Reading a minibinder's interface with a Pseudomonas response regulatory domain

The starting design is a 65-residue minibinder that lays two helices against its target, a response regulatory domain-containing protein from Pseudomonas. Every structure and binding outcome here comes from computation rather than experiment.

Target sequence: MPKTILIVEDDDLLRDLTAESLSSLYAVAMTCCANADEALHYLCNKEVPSLVMTDIHMPGSMDGLGLAHEIWRRWPTLPVILTSGDAVIDTGLLPARTAFLPKPWEISDLASLINKLVTLPPQVEA

Starting design: MDFSHLSKRELRREIKESMAALHEAYRTFKEYRRIGADPRDINAVQMNINYLVNRIWQLVMELDA

Computed backbone of the complex, before any changes:
């Protein structure tokens, strides 16, 4: 089974940007969810991905920080990248397997965080 | 970059065009790496990718403002 990154982002343009960028860097499957509730459903019913990247601020009954808390509780080894345009997040309180990536992010910063959290196969060119 | 003079429709059009350009830039980047292109050509494509990603961010932020 190929490894998977779960992308949780309510903005379809940013979701596409993220998926396209990561697909160019890693030979992994991208699964996209538009909100935290959909993402939690995926995590409960499908194979656990290698990484979750979620926006903190999303509409729905649960936001991305709520999703992260569920992940820390139920899948404590699953790495999480939290994204936000909000600079008030205290990263010193995040678990070791969670990183914060402020918006707007650059490809190099995203790749650097991913490489620190998980080993993924690089995109292999024929 | 200042996009405050653009309408919502104009912003959406610019985003679509920039995403298409980014898709092509990623395809070029992959091909250049596959064939072992001149490092200067690879670097130029990477700089264009970085520019396009940043441009798309600015456009989306303006659209959401």

The binder's first helix follows the target helix from L13 to S24. Its second helix covers target L13, L14, L17 and I107 and reaches the loop from K103 to W105. Each round is compared with the reference, the best design so far, which is initially the starting design.

Binder R34, on the first helix, has no lasting contact with the target. If only improvements are worth keeping, does R34P qualify? It doesn't; predicted binding is flat. Proline makes no lasting contact either. Binder F29 gains target V124, while binder M19 and K30 let go of target L17 and S24, respectively.

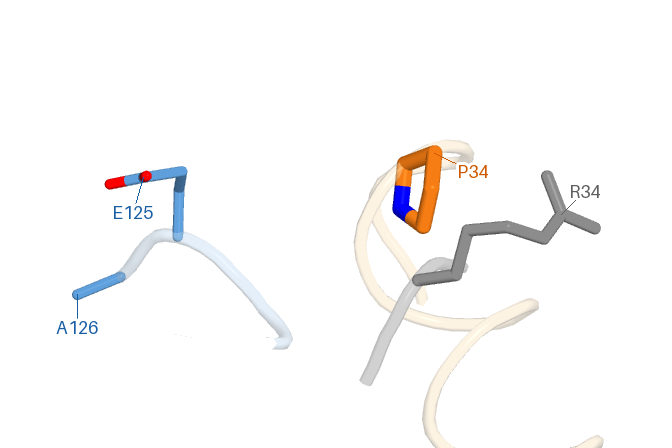
R34P near target E125 and A126, with the old side chain gray, the new one orange and target residues blue. Throughout, dashed lines are the polar contacts of just the one model drawn; the description keeps to bonds found in a majority of the models.

Binder W57, on the second helix, lies against target L14, L17, K103, P104 and W105, and hydrogen-bonds to the W105 backbone. How is binding affected by W57F? Hardly at all, in the prediction. Phenylalanine keeps the same neighbors without the hydrogen bond, which suggests that nonpolar packing matters more here.

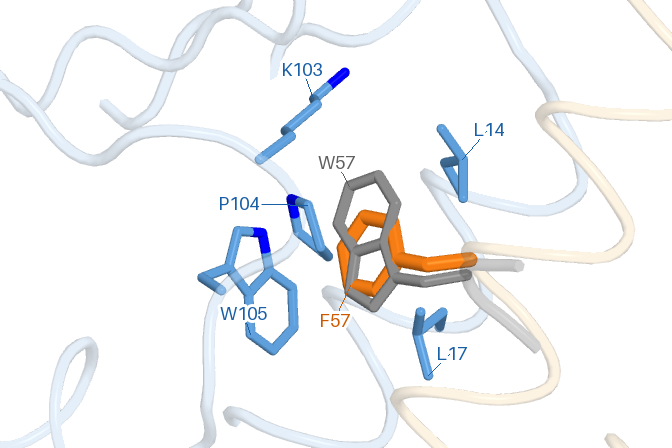
W57F with target L14, L17, K103, P104 and W105.

Would W57K, in that same pocket between helix and loop, strengthen the binder's grip? No, the predicted grip is far weaker, and no reliable bound arrangement emerges. A flexible, charged chain probably cannot stand in for a broad ring against the target's leucines.

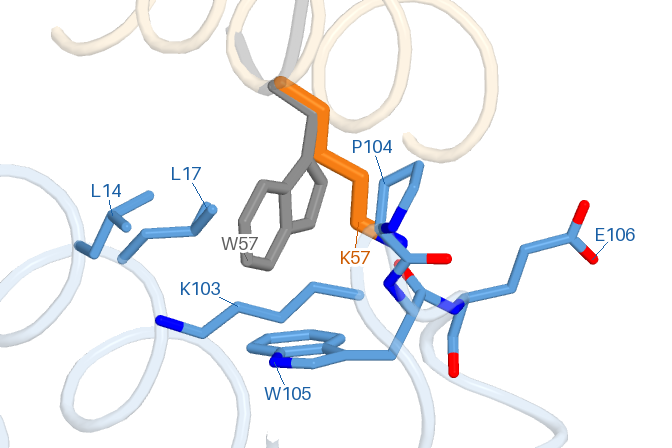
W57K overlaid on the reference pose, with target L14, L17 and K103 through E106.

Binder M61, a turn farther along, touches target P104. Does M61E weaken or strengthen the association? It weakens the computed association and leaves the binder's placement uncertain. A carboxylate may be a poor partner for the nonpolar proline ring.

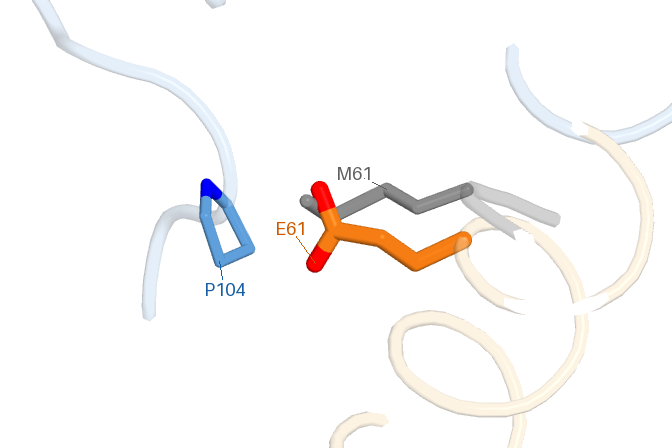
M61E beside target P104.

Binder H23, on the first helix, hydrogen-bonds to target E20. What does H23Y do to binding? It weakens predicted binding. No dependable pose results, but the longer tyrosine plausibly cannot put its donor where histidine meets the glutamate.

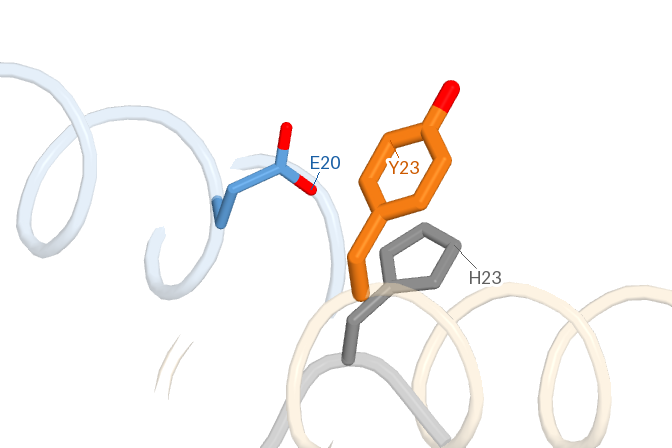
H23Y beside target E20.

Binder K16, also on the first helix, has no regular partner on the target. Is K16W predicted to bind more strongly? No, it appears to bind more weakly, with no well-defined docking. The lysine has no contact to lose, so the contacts leave this unexplained.

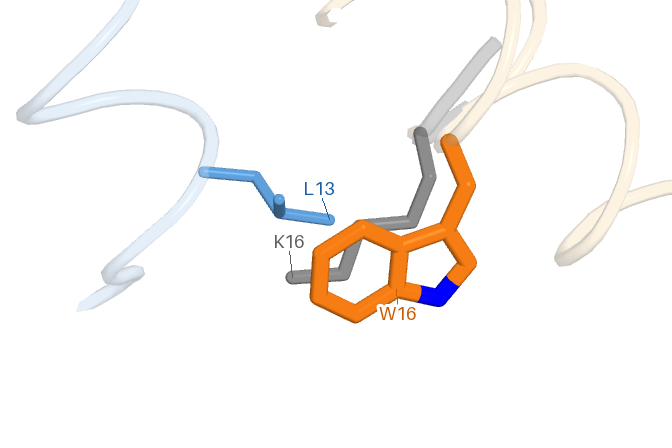
K16W near target L13.

Binder F29, late in the first helix, makes no persistent target contact in this reference. Does F29L earn a place as an improvement? It doesn't; modelled binding stays level. Leucine is similarly unengaged, and binder K30 slips off target S24.

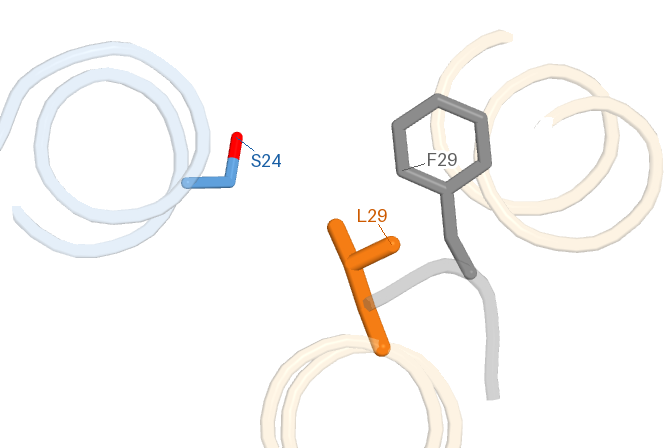
F29L near target S24.

Binder R33, a turn beyond, also lacks a stable contact. How does binding respond to R33A? Positively, by prediction, and this variant becomes the reference. Alanine rests against V124 in the target's tail, while binder K30 trades target S24 for Q123. Removing a long, charged side chain may let the nonpolar valine approach.

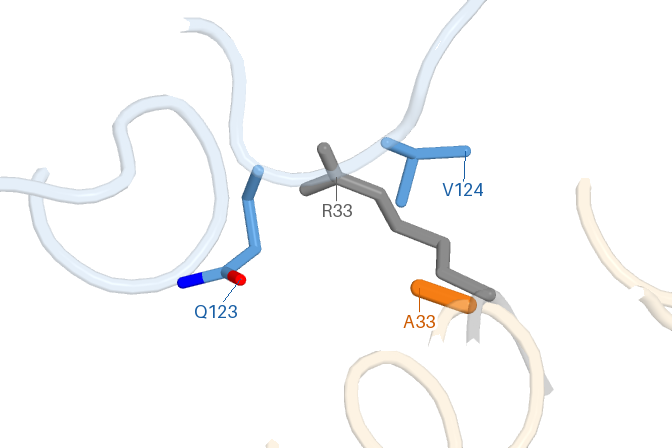
R33A with target Q123 and V124, the old binder overlaid on the new pose.

With binder K30 now touching target Q123, would K30Y tighten the grip? No, it is predicted to loosen it. Tyrosine reaches both Q123 and V124, but binder V53 loses target L17. Extra contact at the tail may come at the expense of more useful central packing.

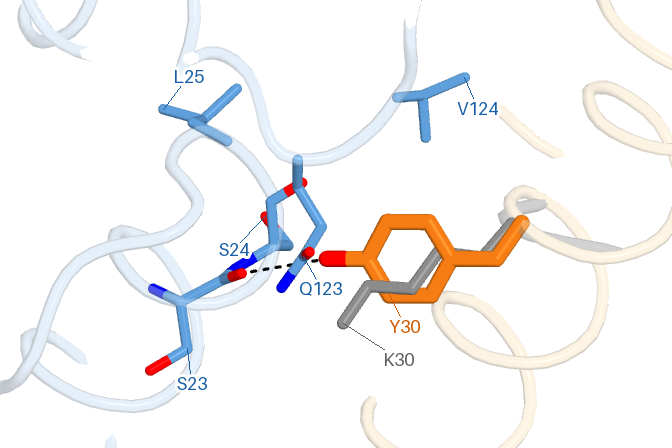
K30Y with target S23, S24, L25, Q123 and V124, the old binder overlaid on the new pose.

Binder V60, on the second helix, leans on target L14. Does V60K weaken or strengthen the association? It greatly strengthens the predicted association, and joins R33A in the reference. Lysine forms a salt bridge with target D11 and lies along L13 and L14, so it probably suits this spot by offering both a hydrocarbon stem and a positive tip. The first helix adjusts too: binder M19 gains target L13, H23 hydrogen-bonds to target D16, Y26 exchanges target S21 for S23, and K30 leaves target Q123.

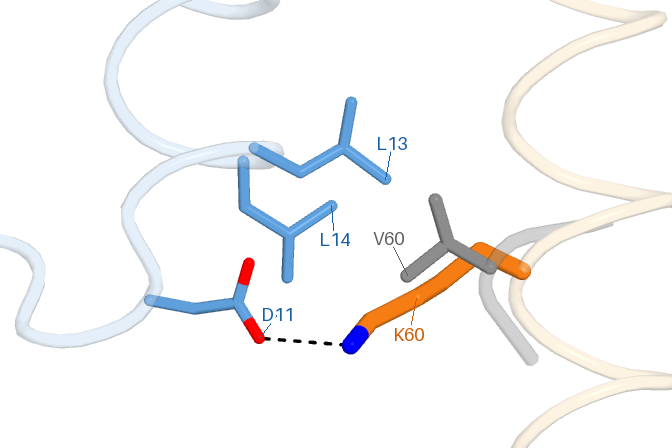
V60K with target D11, L13 and L14.

Binder W57 still spans the target's leucines and the K103 to W105 loop. Does W57Y make the cut? It doesn't; predicted binding falls sharply. Tyrosine retains target L14, K103 and P104 but loses L17 and W105, including the hydrogen bond. Binder M19 and H23 also lose target D16, and binder V53 loses I107. Since phenylalanine is tolerated in the starting design, the added hydroxyl is a likely cause, though the backgrounds differ.

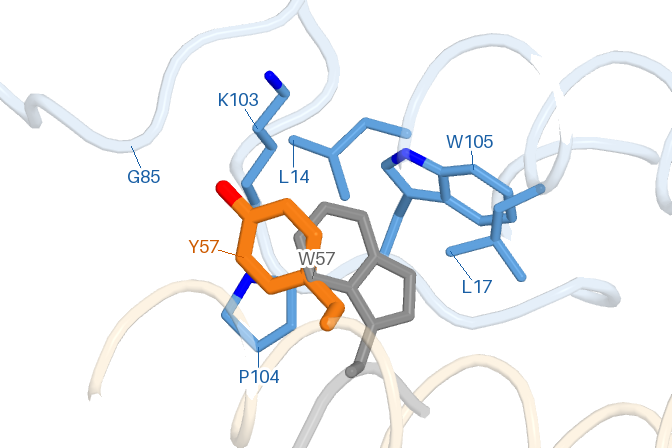
W57Y with target L14, L17, G85, K103, P104 and W105.

Binder K60 pairs with target D11 and covers L13 and L14. How is binding affected by K60N? Very negatively, in the model. The binder shifts, with asparagine hydrogen-bonding to target H69 and touching R73, away from the original site. Binder H23 loses target D16, and binder I42 loses V124. A short, neutral, polar side chain presumably supplies neither lysine's charge nor the packing that valine offers.

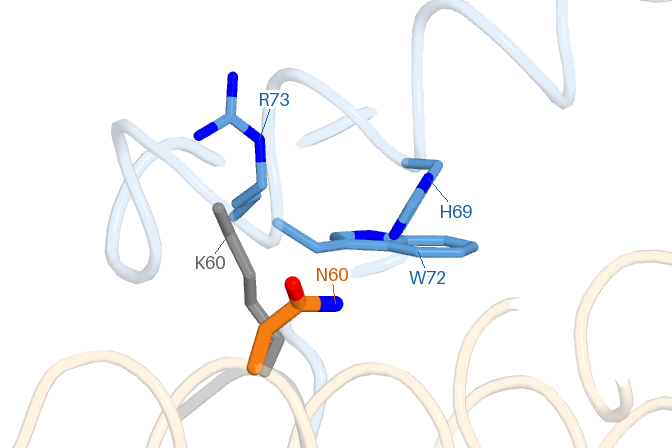
K60N with target H69, W72 and R73, the old binder overlaid on the new pose.

Binder M19, on the first helix, sits against target L13 and D16. Would M19H strengthen the hold? No, the expected hold is much weaker, and the binder finds no convincing position. A rigid, polar ring probably fits beside the leucine less well than pliable methionine.

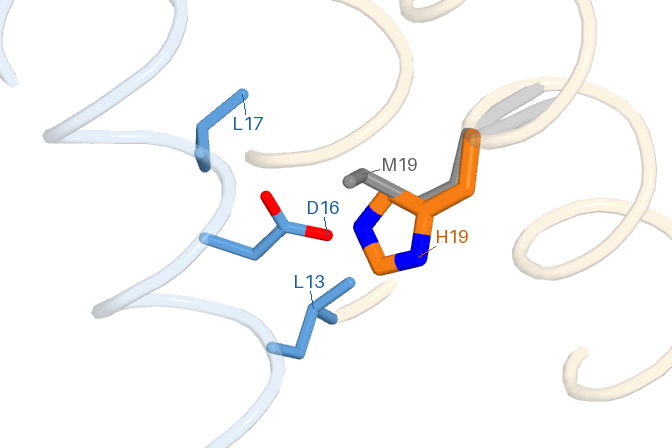
M19H overlaid on the reference pose, with target L13, D16 and L17.

In the current reference, binder F29 touches target S24, Q123 and V124. Does F29H weaken or strengthen the association? Neither, according to the prediction. Histidine keeps S24 and Q123 and gives up V124, suggesting that this partly polar edge accepts either ring.

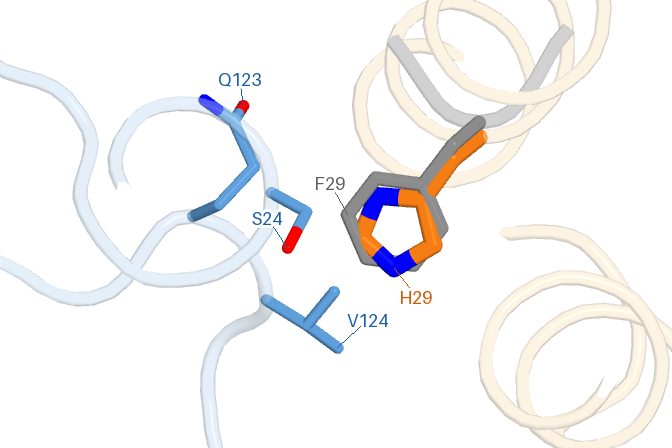
F29H with target S24, Q123 and V124.

Binder I42, early in the second helix, also meets target V124. What does I42F do to binding? It weakens computed binding. Phenylalanine still touches V124, and binder N50 even gains target I107, so the contacts do not account for the decline.

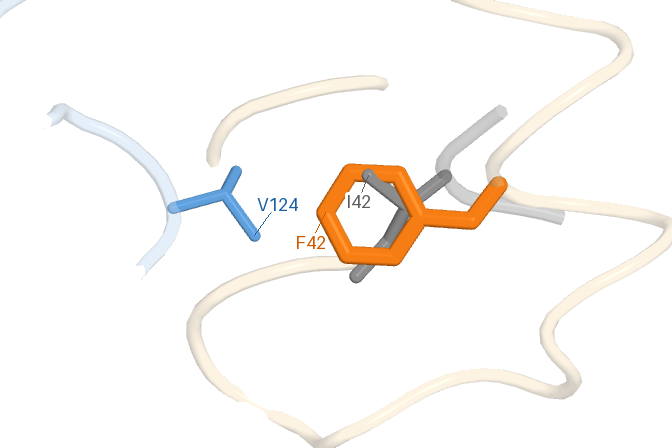
I42F beside target V124.

Binder I49, midway along the second helix, rests on target S24. Is I49Y predicted to bind more strongly? No, it appears to bind far more weakly, and its placement cannot be trusted. The large ring may crowd a spot where binder and target helices pass closely.

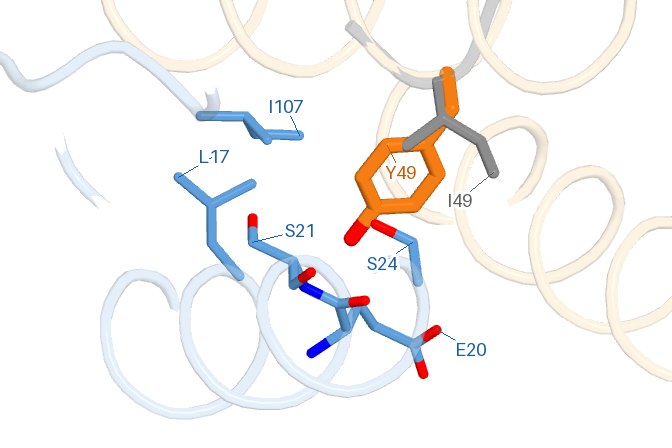
I49Y overlaid on the reference pose, with target L17, E20, S21, S24 and I107.

Binder I15, on the first helix, contacts target L13. Does I15T qualify as an improvement? It doesn't; predicted binding is about the same. Threonine preserves the contact, perhaps because it shares isoleucine's branched shape.

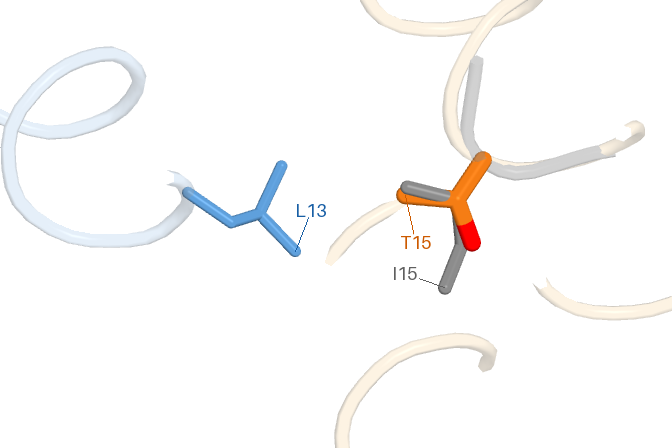
I15T beside target L13.

Binder F29 remains against target S24, Q123 and V124. How does F29L affect binding with R33A/V60K in place? Very positively, in the prediction, and the variant becomes the reference. Leucine keeps S24 and V124 and releases Q123, while binder M19 regains target L17. The same substitution is neutral in the starting design, where this position is unengaged. Once the target is close, a more compact nonpolar side chain may let the first helix seat better.

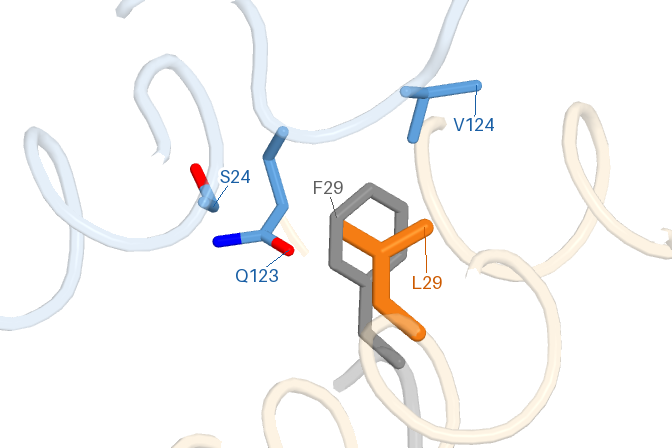
F29L with target S24, Q123 and V124.

The best design of the series is F29L/R33A/V60K. It is predicted to bind far better than the starting design, and its interface is modelled with confidence.

Final design: MDFSHLSKRELRREIKESMAALHEAYRTLKEYARIGADPRDINAVQMNINYLVNRIWQLKMELDA

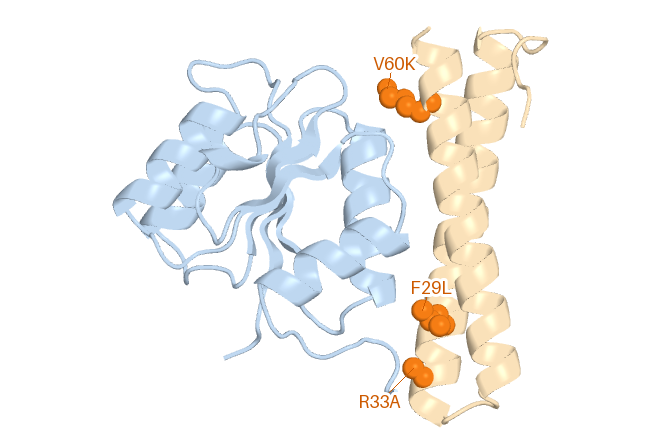
The whole final complex, with the target pale blue, the binder pale orange and the side chains of F29L/R33A/V60K as orange spheres.

For this target, the predictions favor nonpolar cover over L13, L14 and L17, supplied by binder I15, M19, V53, I56 and W57. Binder position 57 also reaches the target's K103 to W105 loop and suits tryptophan or, at least in the starting design, phenylalanine. The surrounding acidic residues favor matched partners: lysine at binder position 60 for target D11, and histidine at 23 for target D16 and E20, with binder Y26 lying alongside. Toward target S24 and V124, modest nonpolar side chains fare best: alanine at binder position 33, isoleucine at 42 and 49, and leucine at 29 once R33A/V60K is present.

The predictions disfavor lysine or tyrosine at binder position 57, asparagine at 60, histidine at 19 and glutamate at 61. They also disfavor the bulky aromatics tried at 16, 23, 30, 42 and 49, even where these add contacts.